Designing a minibinder for NusB

The binder covers a mostly helical surface of NusB, a transcription antitermination protein from Candidatus Coatesbacteria. Tyrosines and aliphatic side chains lie there among glutamines and charged residues, facing the binder's first and fourth helices.

Target sequence: MTRRRLARESALQMLYQAELAGADGVRESYWSTRFPHPEVVEFADRLVERYFADPERIDGLVRENLENYRLERLGHIERALLRAALAEMLEGETPARVVIDEAVEIGRDYAGEEAVAIVNAVLDRAARKLGLL

Starting binder: MKELIRKLEKLIAEFRRRIRFILGDDEDSKKLSKYVDKMAELAKKAAEGDKEALREALDLILEAKDEFEDTGNKELNLMFNTLQNIVAMILR

The two are predicted to dock like this:
Amino acid sequence: MTRRRLARESALQMLYQAELAGADGVRESYWSTRFPHPEVVEFADRLVERYFADPERIDGLVRENLENYRLERLGHIERALLRAALAEMLEGETPARVVIDEAVEIGRDYAGEEAVAIVNAVLDRAARKLGLL
Amino acid sequence: MKELIRKLEKLIAEFRRRIRFILGDDEDSKKLSKYVDKMAELAKKAAEGDKEALREALDLILEAKDEFEDTGNKELNLMFNTLQNIVAMILR
Repeated sequence: MTRRRLARESALQMLYQAELAGADGVRESYWSTRFPHPEVVEFADRLVERYFADPERIDGLVRENLENYRLERLGHIERALLRAALAEMLEGETPARVVIDEAVEIGRDYAGEEAVAIVNAVLDRAARKLGLL
Repeated sequence: MKELIRKLEKLIAEFRRRIRFILGDDEDSKKLSKYVDKMAELAKKAAEGDKEALREALDLILEAKDEFEDTGNKELNLMFNTLQNIVAMILR
């Protein structure tokens, strides 16, 4: 598993936990039992911080690209994954196709095939609206 | 604190519903269900004011995590990690 993949998975887990239990202390709690390479911590924390810098924008992008499907009907894993992926896309350092492909693979691993279609569709639509594809 | 315990209860209930989809309908699923049912009982006691129940829940989460570690199942690991972290946040 690459450092970037581990970082993306870590951001997913932190955003998942933040939604369920609140954002306060989530980074400290998550990293307290883990000792990955510092680059993993830095990358993952950057994604989490970017989401919380403007959660309404990122959640708005998700809603806009769900069409008639409501955000509240997404599973918690799918929602956290979309939040992390859009945070990475808006950063602009990783090509959008790479971000989408990584998110789809992580979604398959964490939520099964049922997550793949919606994650891919939402991110593809968002990336096209942002001019990144 | 009391809001976090309610969130813990909701997560345990969601985890309980997910076990069969994660592990199938077999002995591992039945065994994990027993762990999660006990976690739910302890979380309810904590919500009623039993502070020792949270420590017992953490011990049980760690025991279950160790028992199911070899599955390599990512969704299962996420659920254990999340439960562990929430209980730790409450106990701090």

Every structure here is modeled, and every verdict on binding is a prediction drawn from the model, not a measurement. Each variant is made from, and compared with, the template, meaning the best design so far. All mutations are in the binder.

1. What does E75N+N81D+T82V do to helix 4? Binder E75 rests on target I77, N81 hydrogen-bonds to target Q13, and T82 lies against target Y16 and Q17. The calculation disfavors the variant. N75 hydrogen-bonds to the backbone of target Y110, but D81 loses the Q13 bond and V82 keeps only Y16. Those losses may matter, though no single mutation can be blamed.

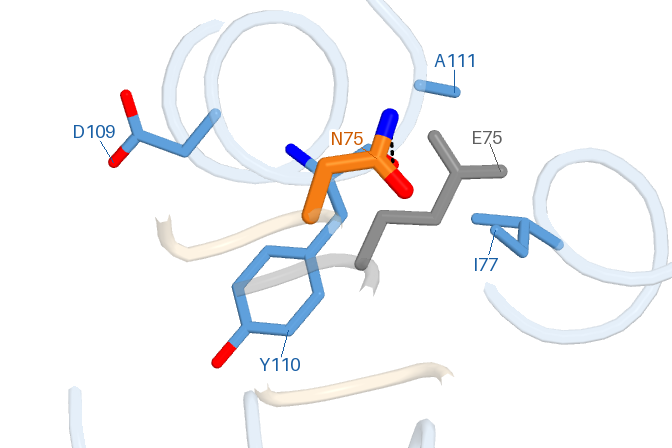
E75N with target I77, D109, Y110 and A111; in close-ups the old side chain is gray, the new one orange and the target's residues blue. These views use one predicted model apiece and draw its polar contacts as dashes; the text follows the consensus of the predictions, so the two can differ.

2. How does N85H fare, farther along helix 4? The asparagine hydrogen-bonds to target Q17 and touches S29. The calculation is indifferent, so the template stays. Histidine bonds to target S29 instead, perhaps an even trade of polar partners.

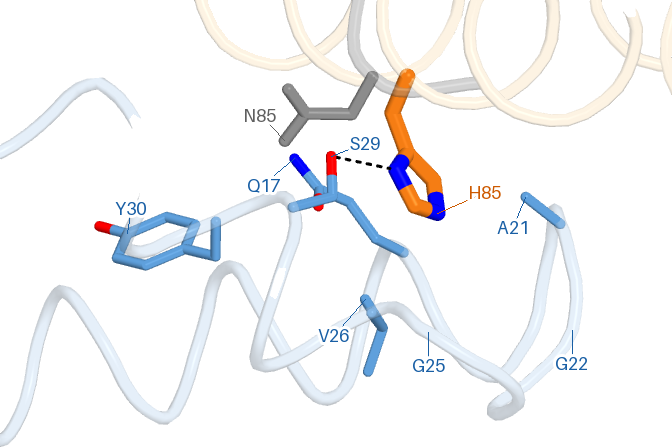
N85H with target Q17, S29 and nearby residues.

3. What follows from L78T? This helix 4 leucine nestles among target Q13, Y16, I77 and Y110. The variant comes out about level and is not kept. The smaller threonine retains only Q13 and Y16, and binder K74 loses its salt bridge to target E9. New contacts, binder R18 with target H76 and binder M79 with target L20, may compensate.

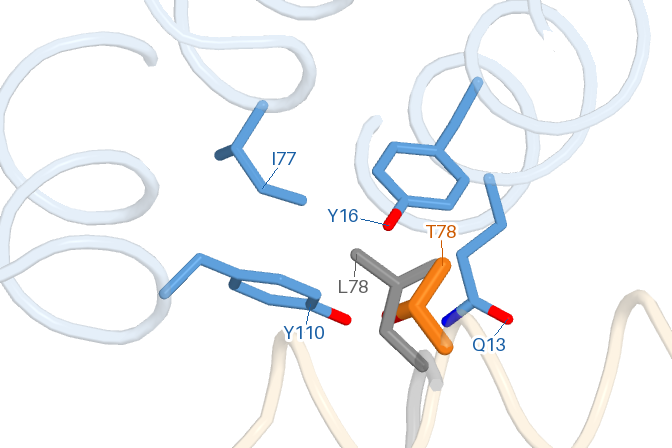
L78T with target Q13, Y16, I77 and Y110.

4. What about L11F, on helix 1? The leucine leans on target L20. The calculation favors this variant, which becomes the template. Phenylalanine keeps L20 and also reaches target Y16. Its broader ring probably covers this hydrophobic patch more fully, although some contacts elsewhere lapse, including the hydrogen bond from binder N81 to target Q13.

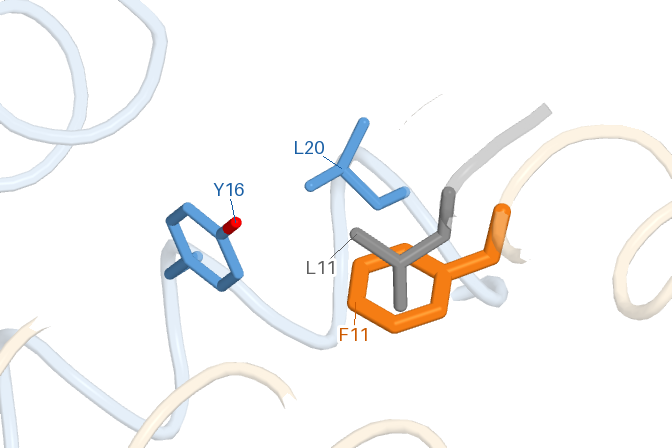
L11F with target Y16 and L20.

5. How does E14S+L78K+R92K compare? Here binder E14 touches target H76, L78 sits in its pocket, and the terminal R92 grazes target S29. The combination is strongly disfavored. The model finds no reliable placement for the binder, so there are no new contacts to read. A charge in the largely nonpolar pocket is a plausible cause, but this variant cannot isolate it.

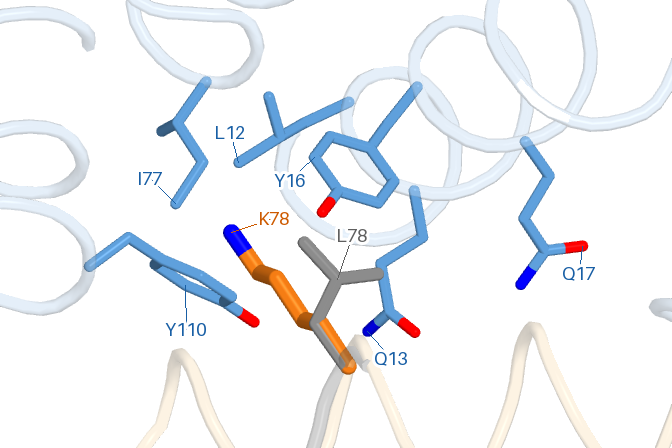
L78K, laid onto the template's pose, with target Q13, Y16, I77, Y110 and neighbors.

6. What is the effect of M89Q? Near the end of helix 4, the methionine lies against target S29. This mutation is disfavored by the calculation. Glutamine only brushes target D24, and binder F11, K74 and L78 lose contacts with target Y16, E9 and Y110, respectively. The more polar side chain may seat this end of the helix less well.

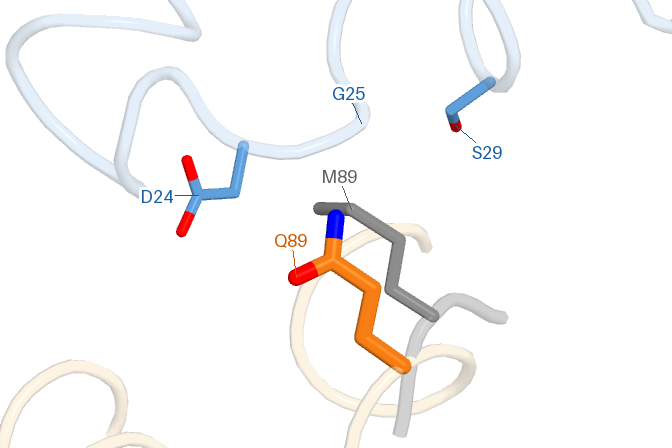
M89Q with target D24, G25 and S29.

7. Where does T82I lead? The threonine, midway along helix 4, contacts target Y16 and Q17. The calculation prefers the template. Isoleucine keeps both partners and new contacts appear elsewhere, but binder F11 loses target Y16 and the salt bridge from binder K74 to target E9 opens. Extra bulk may nudge the binder out of position.

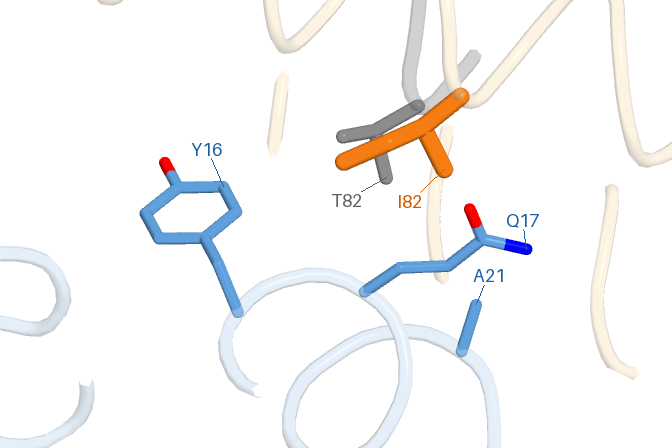
T82I with target Y16, Q17 and A21.

8. What happens with L78R? The leucine again starts among target Q13, Y16, I77 and Y110. The calculation strongly disfavors the change, and no dependable complex emerges. Arginine is probably too long and too costly to strip of water for this pocket.

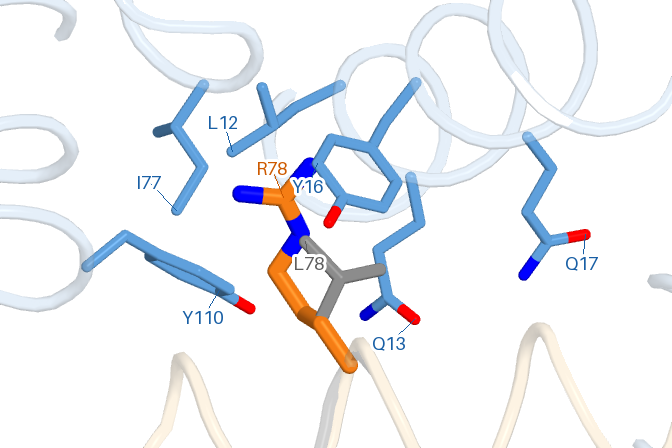
L78R, laid onto the template's pose, with target Q13, Y16, I77, Y110 and neighbors.

9. What does A88L do? This alanine, late in helix 4, has no consistent contact with the target. The variant is favored and takes over as the template. Leucine only skims target S32 and T33, but binder N81 now hydrogen-bonds to target Q13 and R34, while binder K74 gives up a salt bridge to target D109. The benefit may be indirect, through how the helix settles.

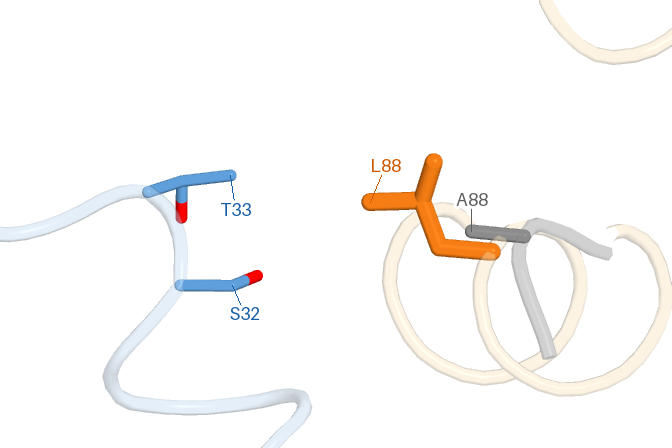
A88L with target S32 and T33.

10. How does the pocket respond to L78Y? The leucine's neighbors include two target tyrosines, Y16 and Y110. The variant is heavily disfavored, and its placement on the target is uncertain. Even among aromatic neighbors, a rigid ring with a hydroxyl seems too bulky.

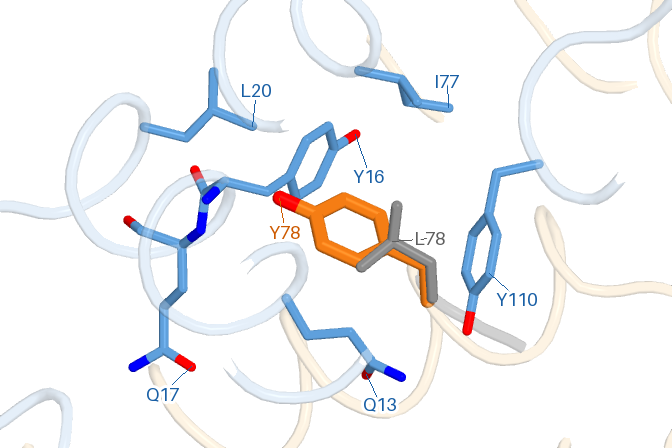
L78Y, laid onto the template's pose, with target Q13, Y16, I77, Y110 and neighbors.

11. And L78K by itself? It replaces the same leucine, held between target Q13, Y16, I77 and Y110. The calculation strongly disfavors it, again yielding no trustworthy arrangement. Lysine alone could therefore account for variant 5, likely because its long, charged side chain suits the pocket poorly.

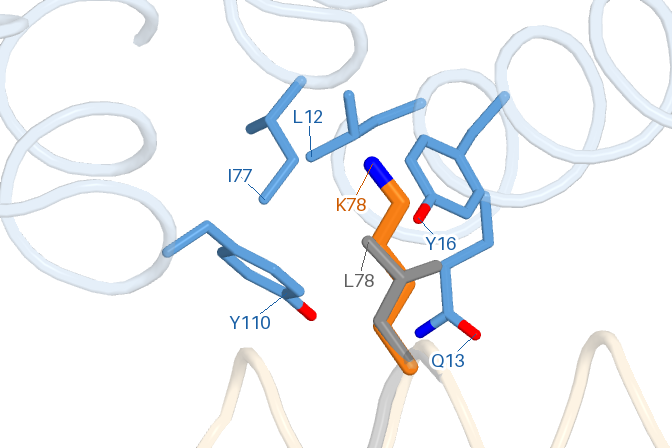
L78K, laid onto the template's pose, with target L12, Q13, Y16, I77 and Y110.

12. What comes of L78V? The leucine spans the pocket from target Q13 and Y16 to I77 and Y110. Valine is disfavored, though less severely than the larger replacements. It keeps the same partners, while binder N81 loses its bond to target R34 and binder K74 regains target D109. The contacts do not explain why the similarly sized threonine was tolerated, albeit on an earlier template.

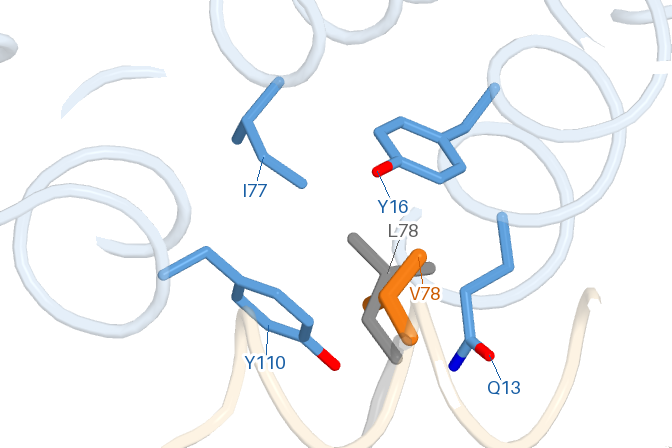
L78V with target Q13, Y16, I77 and Y110.

13. What does K74F change? Early in helix 4, the lysine forms a salt bridge with target E9 and lies along D109 and Y110. The calculation strongly disfavors the swap. Phenylalanine still touches D109 and Y110 but cannot pair with E9. That bridge also lapsed in variant 3 without a net penalty, so placing a bulky nonpolar ring beside acidic residues probably adds to the cost.

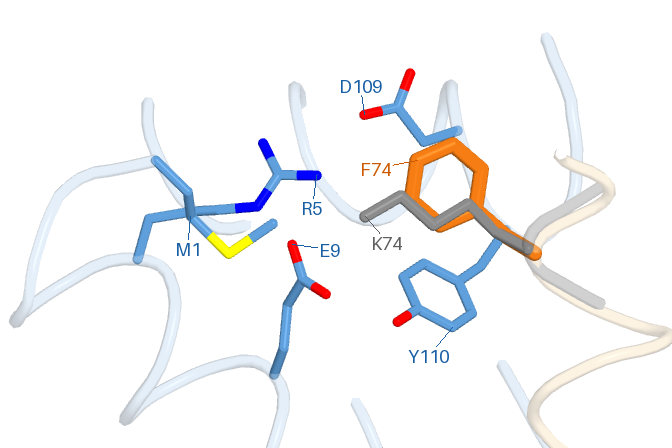
K74F with target M1, R5, E9, D109 and Y110.

14. How does the charge reversal E14K turn out? In the current template, this helix 1 glutamate has no lasting target contact. Lysine is favored and is carried forward. It lies against target L20 and hydrogen-bonds to H76, and binder N77 gains a bond to target Q13. A long, flexible chain ending in a hydrogen-bond donor seems well suited to this partly hydrophobic, partly polar edge.

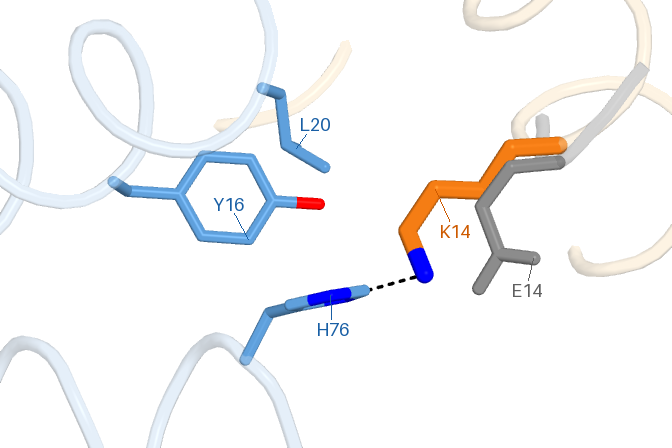
E14K with target Y16, L20 and H76.

15. What results from K34S+L83A+N85G? Binder K34 on helix 2 and L83 on helix 4 make no regular target contact, while N85 hydrogen-bonds to target Q17 and touches S29. The calculation favors the trio, making it the new template. S34 and A83 remain out of contact, G85 hardly meets Q17 and S29, and binder K14 lets go of target L20. The contacts do not explain the gain, and no one mutation can take the credit.

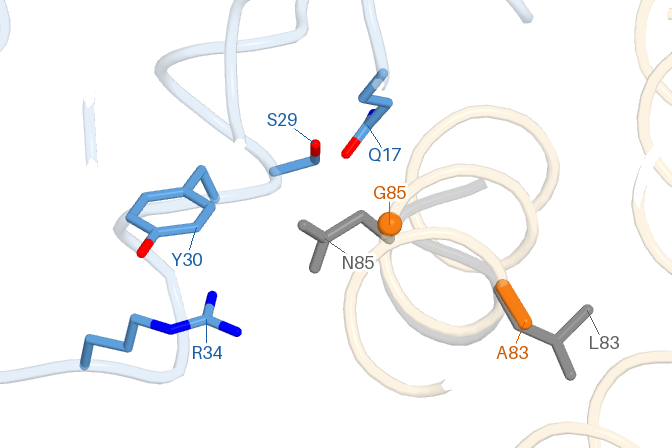
N85G and L83A with target Q17, S29, Y30 and R34.

16. What does E75W bring? The helix 4 glutamate rests against target I77. The calculation has no clear preference, and the template stands. Tryptophan makes only glancing contact with target I77, D109 and Y110, so its large ring probably buries little extra surface.

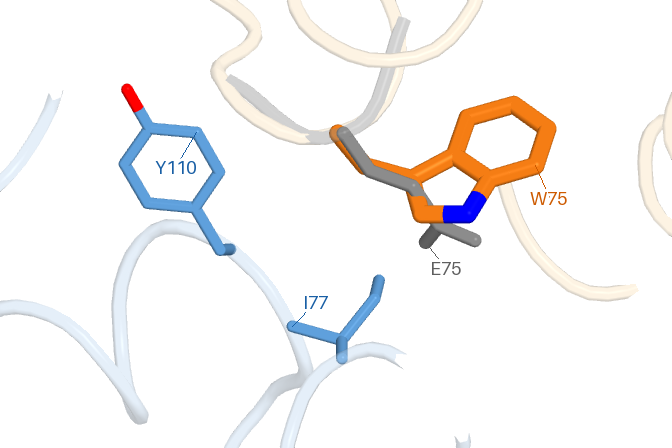
E75W with target I77 and Y110.

The best design overall is variant 15, which carries L11F+E14K+K34S+L83A+N85G+A88L. The calculation strongly favors it over the start and models its interface with confidence.

Final binder: MKELIRKLEKFIAKFRRRIRFILGDDEDSKKLSSYVDKMAELAKKAAEGDKEALREALDLILEAKDEFEDTGNKELNLMFNTAQGIVLMILR

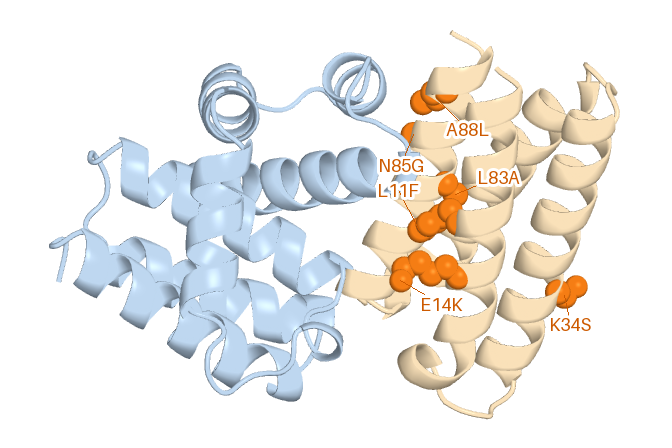
The final complex, with the target pale blue, the binder pale orange and side chains that differ from the start as orange spheres.

What does this target want from a binder? The predictions favor a helix 4 anchored by leucine at position 78, in the pocket of target Q13, Y16, I77 and Y110. Nearby, they favor lysine at binder 74 facing target E9, and a small threonine at 82 against target Y16 and Q17. Binder N81 supplies hydrogen bonds to target Q13 and R34, though it is never varied alone. On helix 1, they favor phenylalanine at 11 over target Y16 and L20, and lysine at 14 reaching target H76. At the far end of helix 4, leucine at 88 and methionine at 89 are preferred despite little direct contact, while positions 75 and 85 appear tolerant.

Above all, the predictions argue against lysine, arginine or tyrosine at binder 78 and phenylalanine at 74. They argue less strongly against valine at 78, isoleucine at 82 and glutamine at 89.